# Exploring a minibinder interface with a YchJ-like protein

The target is a YchJ-like middle NTF2-like domain-containing protein from Corynebacterium. Its binding site consists mainly of helices and loops, which place hydrophobic side chains beside polar groups available for hydrogen bonding.

Target sequence: MSNQVTACPCMTSLPFHECCQPLINFSKIAPTATALMRSRFTAFAIGNPQYLAATWHPLTRPTDLELDPALVWTRLIVHDSTQGGLLDTEGTVDFTACYEFEGSRGKHHERSHFTRVEGLWTYVNGIVT

Starting minibinder, 76 residues: QNEYGMKTSSVDLEKDGKKYTAMFNQYDVDGKTKQNIPLFDEKFIFLGQVLDIDGSRSEEELEKMAEEFLDEVLAQ

Computed backbone of the complex, before any changes:
Amino acid sequence: MSNQVTACPCMTSLPFHECCQPLINFSKIAPTATALMRSRFTAFAIGNPQYLAATWHPLTRPTDLELDPALVWTRLIVHDSTQGGLLDTEGTVDFTACYEFEGSRGKHHERSHFTRVEGLWTYVNGIVT
Amino acid sequence: QNEYGMKTSSVDLEKDGKKYTAMFNQYDVDGKTKQNIPLFDEKFIFLGQVLDIDGSRSEEELEKMAEEFLDEVLAQ
Repeated sequence: MSNQVTACPCMTSLPFHECCQPLINFSKIAPTATALMRSRFTAFAIGNPQYLAATWHPLTRPTDLELDPALVWTRLIVHDSTQGGLLDTEGTVDFTACYEFEGSRGKHHERSHFTRVEGLWTYVNGIVT
Repeated sequence: QNEYGMKTSSVDLEKDGKKYTAMFNQYDVDGKTKQNIPLFDEKFIFLGQVLDIDGSRSEEELEKMAEEFLDEVLAQ
């Protein structure tokens, strides 16, 4: 059973229920591109493809999103962002997501691009390096 | 099975030839289990949600609530 201090996977040091849970269940809307990006990492980590689909830009959303249960997301490091604030309509977030796959550790580095659609931040695409 | 105390499922709804998605969330907060139902159009644009549902509702009950809410949204 989760406890009241189960830390959010997105690495903000807040409990999950005070951090990403309200975003992923849509009781709150992500206010910034960085908040959206952290919530999407958490959705990958907990296995919630519905939130990923709902926060994907309509023009880039994959048709059949399925998460690989063998891919375990373990850590997120946010390096930098440009724009993506409360008054912006576009932004980028540069991050590294650490994972384990079939017993091996790996890292996924990406600068992701976000835009608002009907006032809501959405993930568009990114440059993986 | 869920160390974060959250489960999500979804159903497709159809009204007047258009498709919608209702999500059924169940989550733990302040020692209680709660549910809600976000509703989306076929482009996944958020249309609104049913909040503050007692966590005791079955998926069948949630689906009926979702259909009623969709009717309310479309009547506006």

All structures and outcomes here are computed: each verdict rests on a predicted interface and none on a laboratory measurement.

At the start, the binder's strands lie against target residues including Q21, N25, F26 and Q50. One binder loop reaches target F16 and I46, and another reaches target A54 and R61. Both chains have an N25. Substitutions always refer to the binder, and each design is built from, and compared with, the best design so far.

## Design 1: N25Y, F44Y and F46Y

Together, N25Y, F44Y and F46Y are predicted to weaken binding greatly. Originally, binder N25 in the second strand hydrogen-bonds to the backbone of target N25, while loop residue F44 meets target A54 and R61, and nearby F46 meets target F26. The variant cannot be placed reliably, and no single tyrosine can be blamed. The starting design stays.

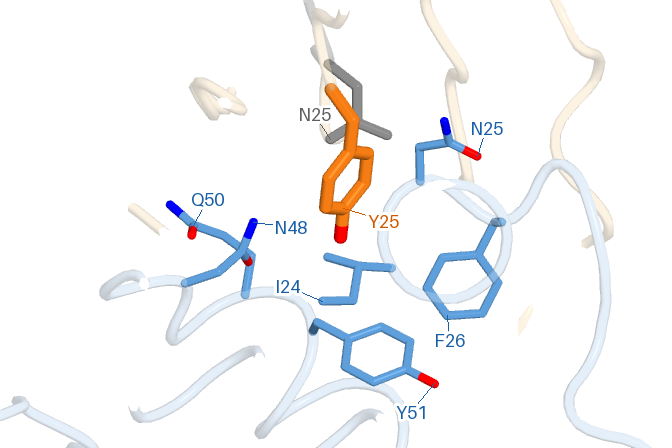
N25Y overlaid on the earlier pose near target N25, F26 and Q50, with the old side chain gray, the new one orange and target residues blue. Each close-up shows one of several predicted models, with close polar atoms joined by dashes; the discussion ignores those that don't recur across predictions.

## Design 2: F44L

With F44L, the modelled interaction gets much stronger. Leucine keeps this loop's contacts with target A54 and R61 and adds target A53. A compact aliphatic side chain may fit these small helical alanines better than a rigid ring does. F44L is carried forward.

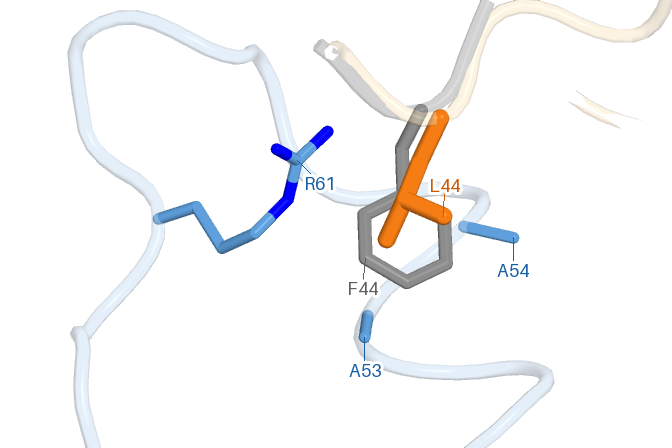
F44L beside target A53, A54 and R61.

## Design 3: Q49M

Q49M is expected to reduce affinity sharply. The binder's loop glutamine hydrogen-bonds to the backbone of target F26, which methionine's side chain cannot do in the same way. The variant has no dependable pose, however, so the cause remains open. Glutamine is retained.

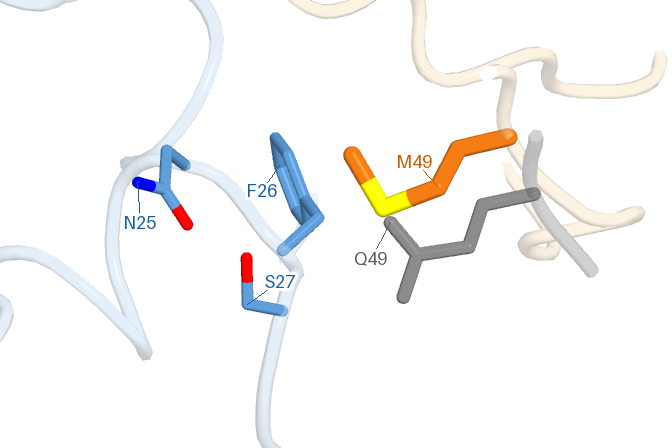
Q49M near target N25, F26 and S27.

## Design 4: E3L, L44Y and F46L

The combination of E3L, L44Y and F46L underperforms badly in silico. All lie in binder loops: E3 grazes target T6, L44 rests against target A53, A54 and R61, and F46 covers target F26 and I29. Restoring a ring at position 44 or removing one at 46 could spoil the fit, but the uncertain structure cannot tell us. None is kept.

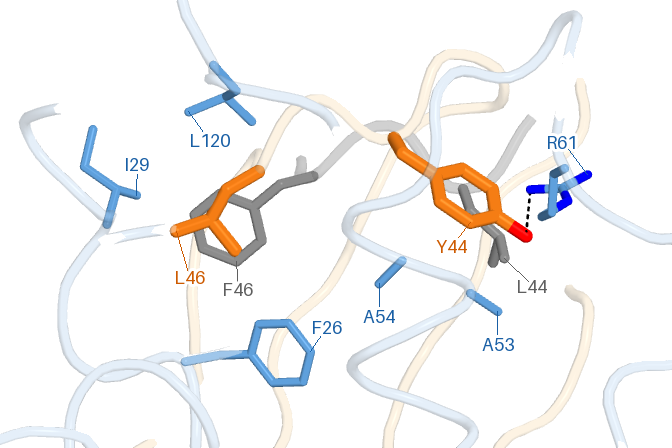
L44Y and F46L among target F26, I29, A53, A54 and R61.

## Design 5: Q49I

The Q49I design is predicted to bind better. Isoleucine trades the hydrogen bond to the backbone of target F26 for packing against that residue. That bond is therefore dispensable, and its loss alone cannot explain the methionine result. Nor is hydrophobicity enough, since both replacements are nonpolar. This becomes the best design so far.

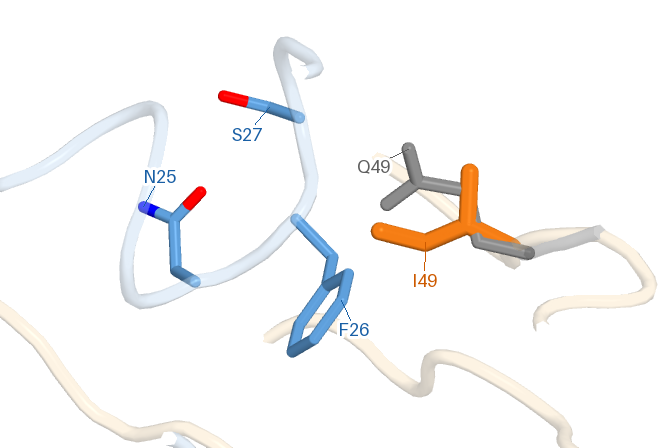
Q49I alongside target N25, F26 and S27.

## Design 6: Y4F

Y4F makes the modelled interaction much weaker. Either ring at this loop position contacts target T6, P9, F16 and I46, but with phenylalanine the binder shifts and its T8 loses a backbone hydrogen bond to target Q50. The tyrosine hydroxyl may help set the binder's orientation, although its contacts do not show how. Tyrosine stays.

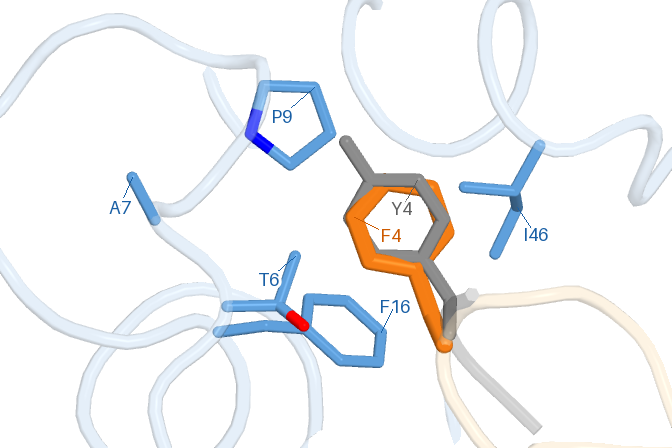
Y4F surrounded by target T6, P9, F16 and I46.

## Design 7: T8L, M23S and P38Y

Combining T8L, M23S and P38Y is expected to reduce affinity greatly. These positions occupy the binder's first, second and third strands. T8 hydrogen-bonds to target N48 and Q50, M23 leans on target Q50, and P38 meets target F26. The substitutions remove a hydroxyl, shorten a packing side chain and introduce a bulky ring, respectively. Any could matter, and no convincing complex emerges. The set is discarded.

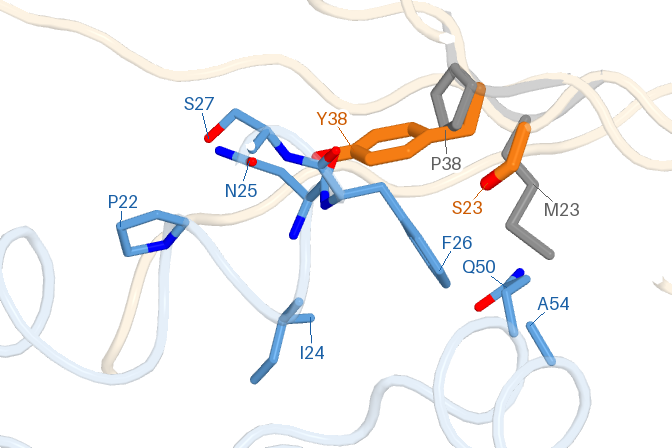
P38Y and M23S superimposed on the earlier pose near target F26, Q50 and A54.

## Design 8: E3P

E3P is predicted to weaken binding severely. The binder's loop glutamate touches target T6, whereas the proline variant's placement is uncertain. Proline restricts the backbone and may distort the loop that presents binder Y4. It is not adopted.

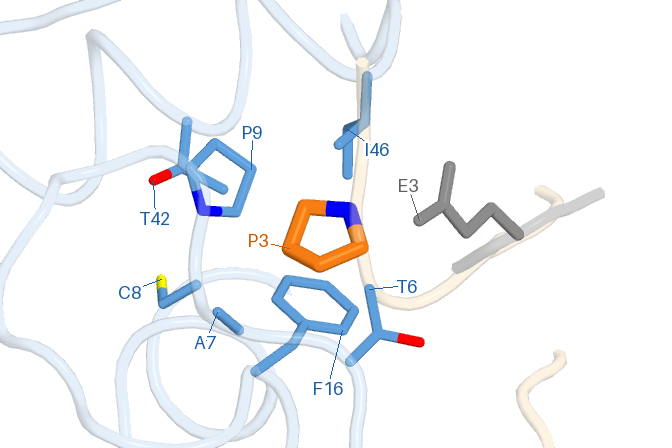
E3P mapped onto the earlier pose near target T6, P9 and I46.

## Design 9: Y4T

The Y4T design is predicted to bind far worse. Threonine makes no lasting contact where tyrosine spans target T6, P9, F16 and I46. The binder moves, losing backbone hydrogen bonds from its T8 to target Q50 and its D28 to target Q21. Taken with Y4F, this suggests that the position needs both the ring's reach and the hydroxyl at its tip. Y4 remains.

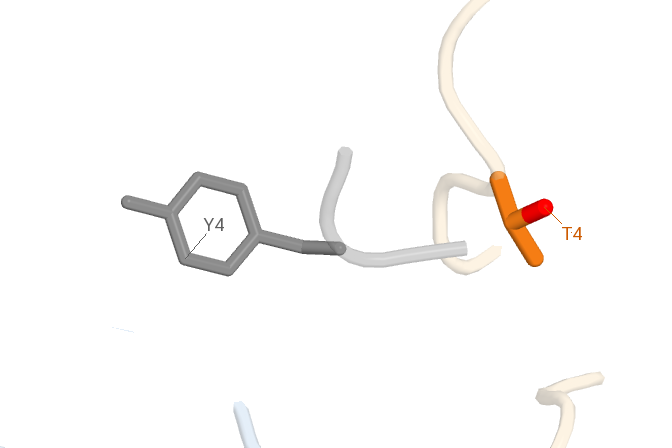
Y4T with the old binder laid onto the new pose, where no target residue is near enough to draw.

## Design 10: I49V

I49V leaves predicted binding about the same. The shorter valine only brushes target F26, while binder N36 gains hydrogen bonds to target N25 and S27. These may offset the reduced packing, or that packing may contribute little. The best design so far keeps isoleucine.

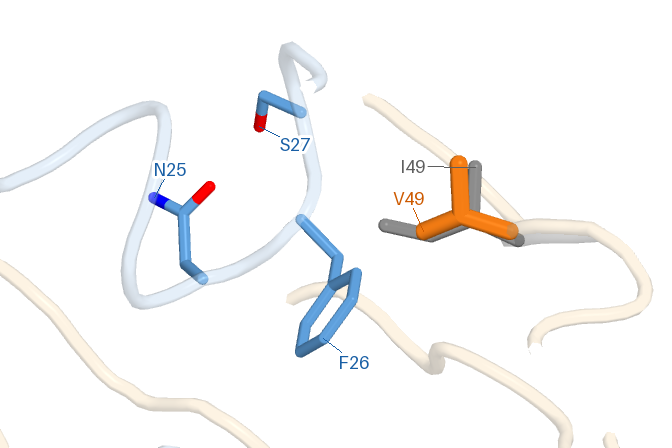
I49V next to target N25, F26 and S27.

## Design 11: Y27W, D28E and I49D

With Y27W, D28E and I49D, the modelled interaction gets far weaker. In the binder's second strand, Y27 lies against target Q21 and N25, and D28 makes a backbone hydrogen bond to target Q21. Both side chains grow, while a carboxylate replaces the isoleucine beside target F26. Without a trustworthy pose, bulk and charge remain competing explanations. These substitutions are dropped.

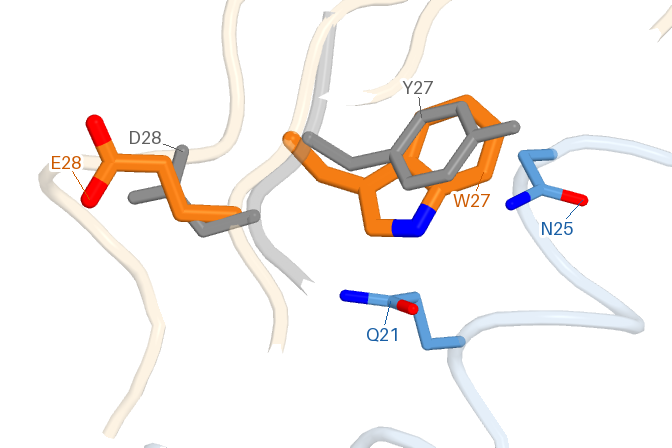
Y27W and D28E overlaid on the earlier pose beside target Q21 and N25.

## Design 12: L44R

L44R underperforms in silico. Arginine still touches target R61 but gives up leucine's contacts with target A53 and A54, and binder K43 loses its backbone hydrogen bond to R61. Repulsion between the two positive arginines plausibly unsettles the loop. Gains elsewhere, including binder F46 against target L120, do not compensate, so leucine stays.

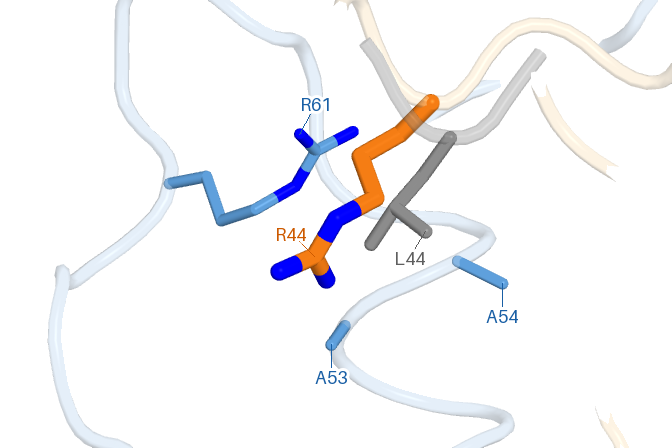
L44R facing target A53, A54 and R61.

## Design 13: N25L

N25L is expected to reduce affinity substantially. Leucine packs against target N25 and F26 but lacks the amide that bonds to the target backbone. Binder T8 also rearranges, gaining a different hydrogen bond to target Q50 while losing its earlier contacts with target N48 and Q50. The asparagine may help align the strands in a way that less directional packing cannot, and it is retained.

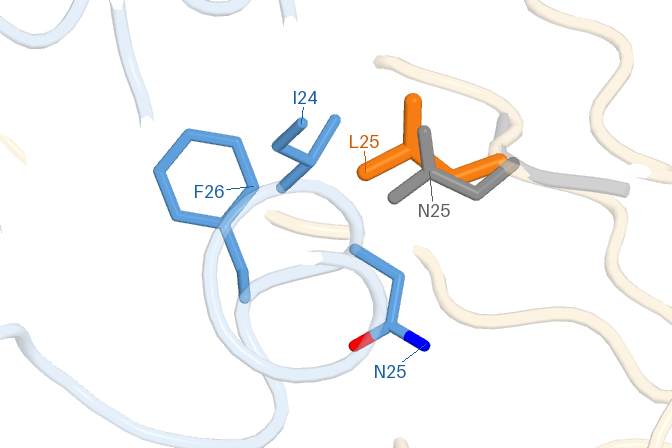
N25L against target I24, N25 and F26.

## Design 14: Q1M, D28N and N36Y

The design carrying Q1M, D28N and N36Y is predicted to bind much worse. The binder's terminal Q1 has no persistent partner, D28 has its backbone bond to target Q21, and N36 in the third strand bonds to the backbone of target N25. Replacing that small amide with a ring is a plausible cause, but the substitution is not isolated and the new pose is unreliable. Nothing carries forward.

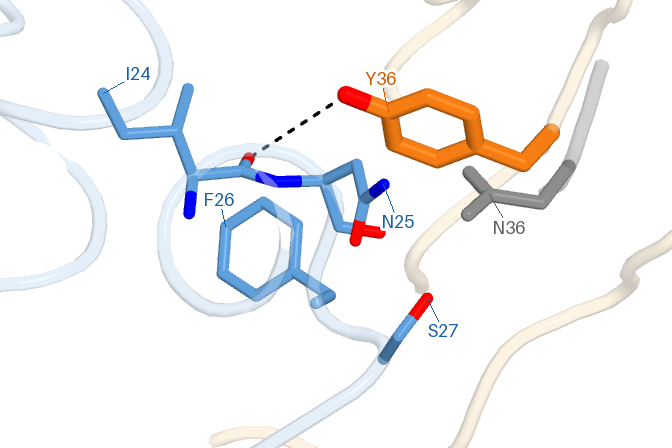
N36Y near target I24, N25, F26 and S27.

## Design 15: F40H

F40H greatly weakens the modelled interaction. From the binder's third strand, phenylalanine contacts target F26 and A54. The smaller, more polar histidine probably suits this nonpolar patch poorly, although the variant's placement is too uncertain to confirm that. F40 is kept.

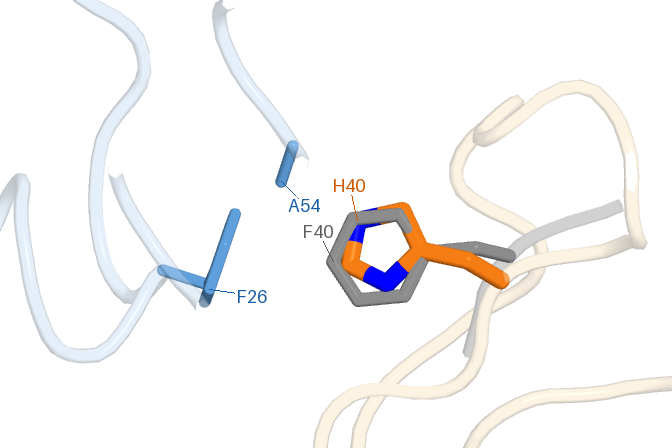
F40H beside target F26 and A54.

## Design 16: E3D, Y27F and I49K

Together, E3D, Y27F and I49K are expected to enhance affinity greatly. Binder position 3 exchanges contact with target T6 for a faint touch on target I46. Binder F27 preserves the ring packing against target Q21 and N25 without a hydroxyl. Binder K49 has no stable partner in place of target F26, and binder L51 loses contact with target S27. These contacts do not explain the gain, and no substitution can take individual credit. All three are kept.

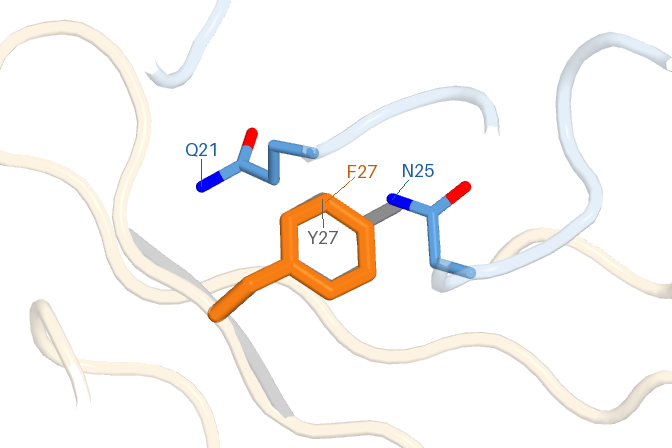
Y27F alongside target Q21 and N25.

## The final design

Design 16 is the overall best. It differs from the start by E3D, Y27F, F44L and Q49K, has a confidently modelled interface and is predicted to bind far better.

Final sequence: QNDYGMKTSSVDLEKDGKKYTAMFNQFDVDGKTKQNIPLFDEKLIFLGKVLDIDGSRSEEELEKMAEEFLDEVLAQ

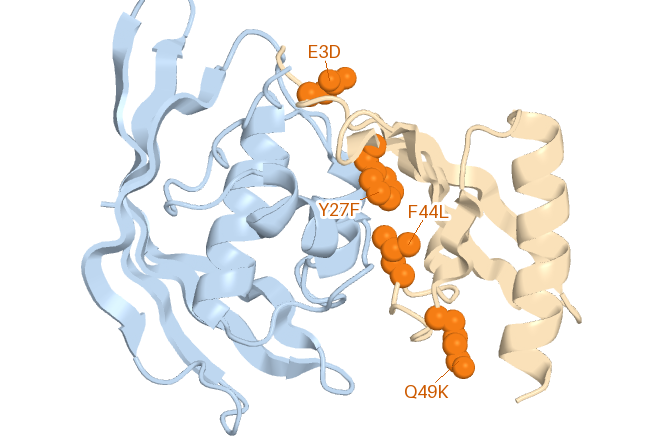
The whole final complex, with the target pale blue, the binder pale orange and side chains that differ from the start as orange spheres.

## What this target wants from a binder

The predictions favor nonpolar packing around target F26, supplied by binder P38, F40, F46 and V50, with leucine at binder position 44 against target A53, A54 and R61. They also favor tyrosine at binder position 4, which joins M6 against target F16, and accommodate phenylalanine at binder position 27.

Small polar side chains complete the modelled interface: binder N25 and N36 bond to the backbone of target N25, and binder T8 to target N48. Single substitutions give the clearest support for binder Y4, N25, F40 and L44, while the other roles rest on contacts or combined changes. Binder position 49 follows no simple rule, with isoleucine and valine faring alike, methionine poorly, and lysine tested only in combination.

The predictions argue against giving the binder proline at position 3, phenylalanine or threonine at 4, leucine at 25, histidine at 40, or a positive charge at 44 beside target R61.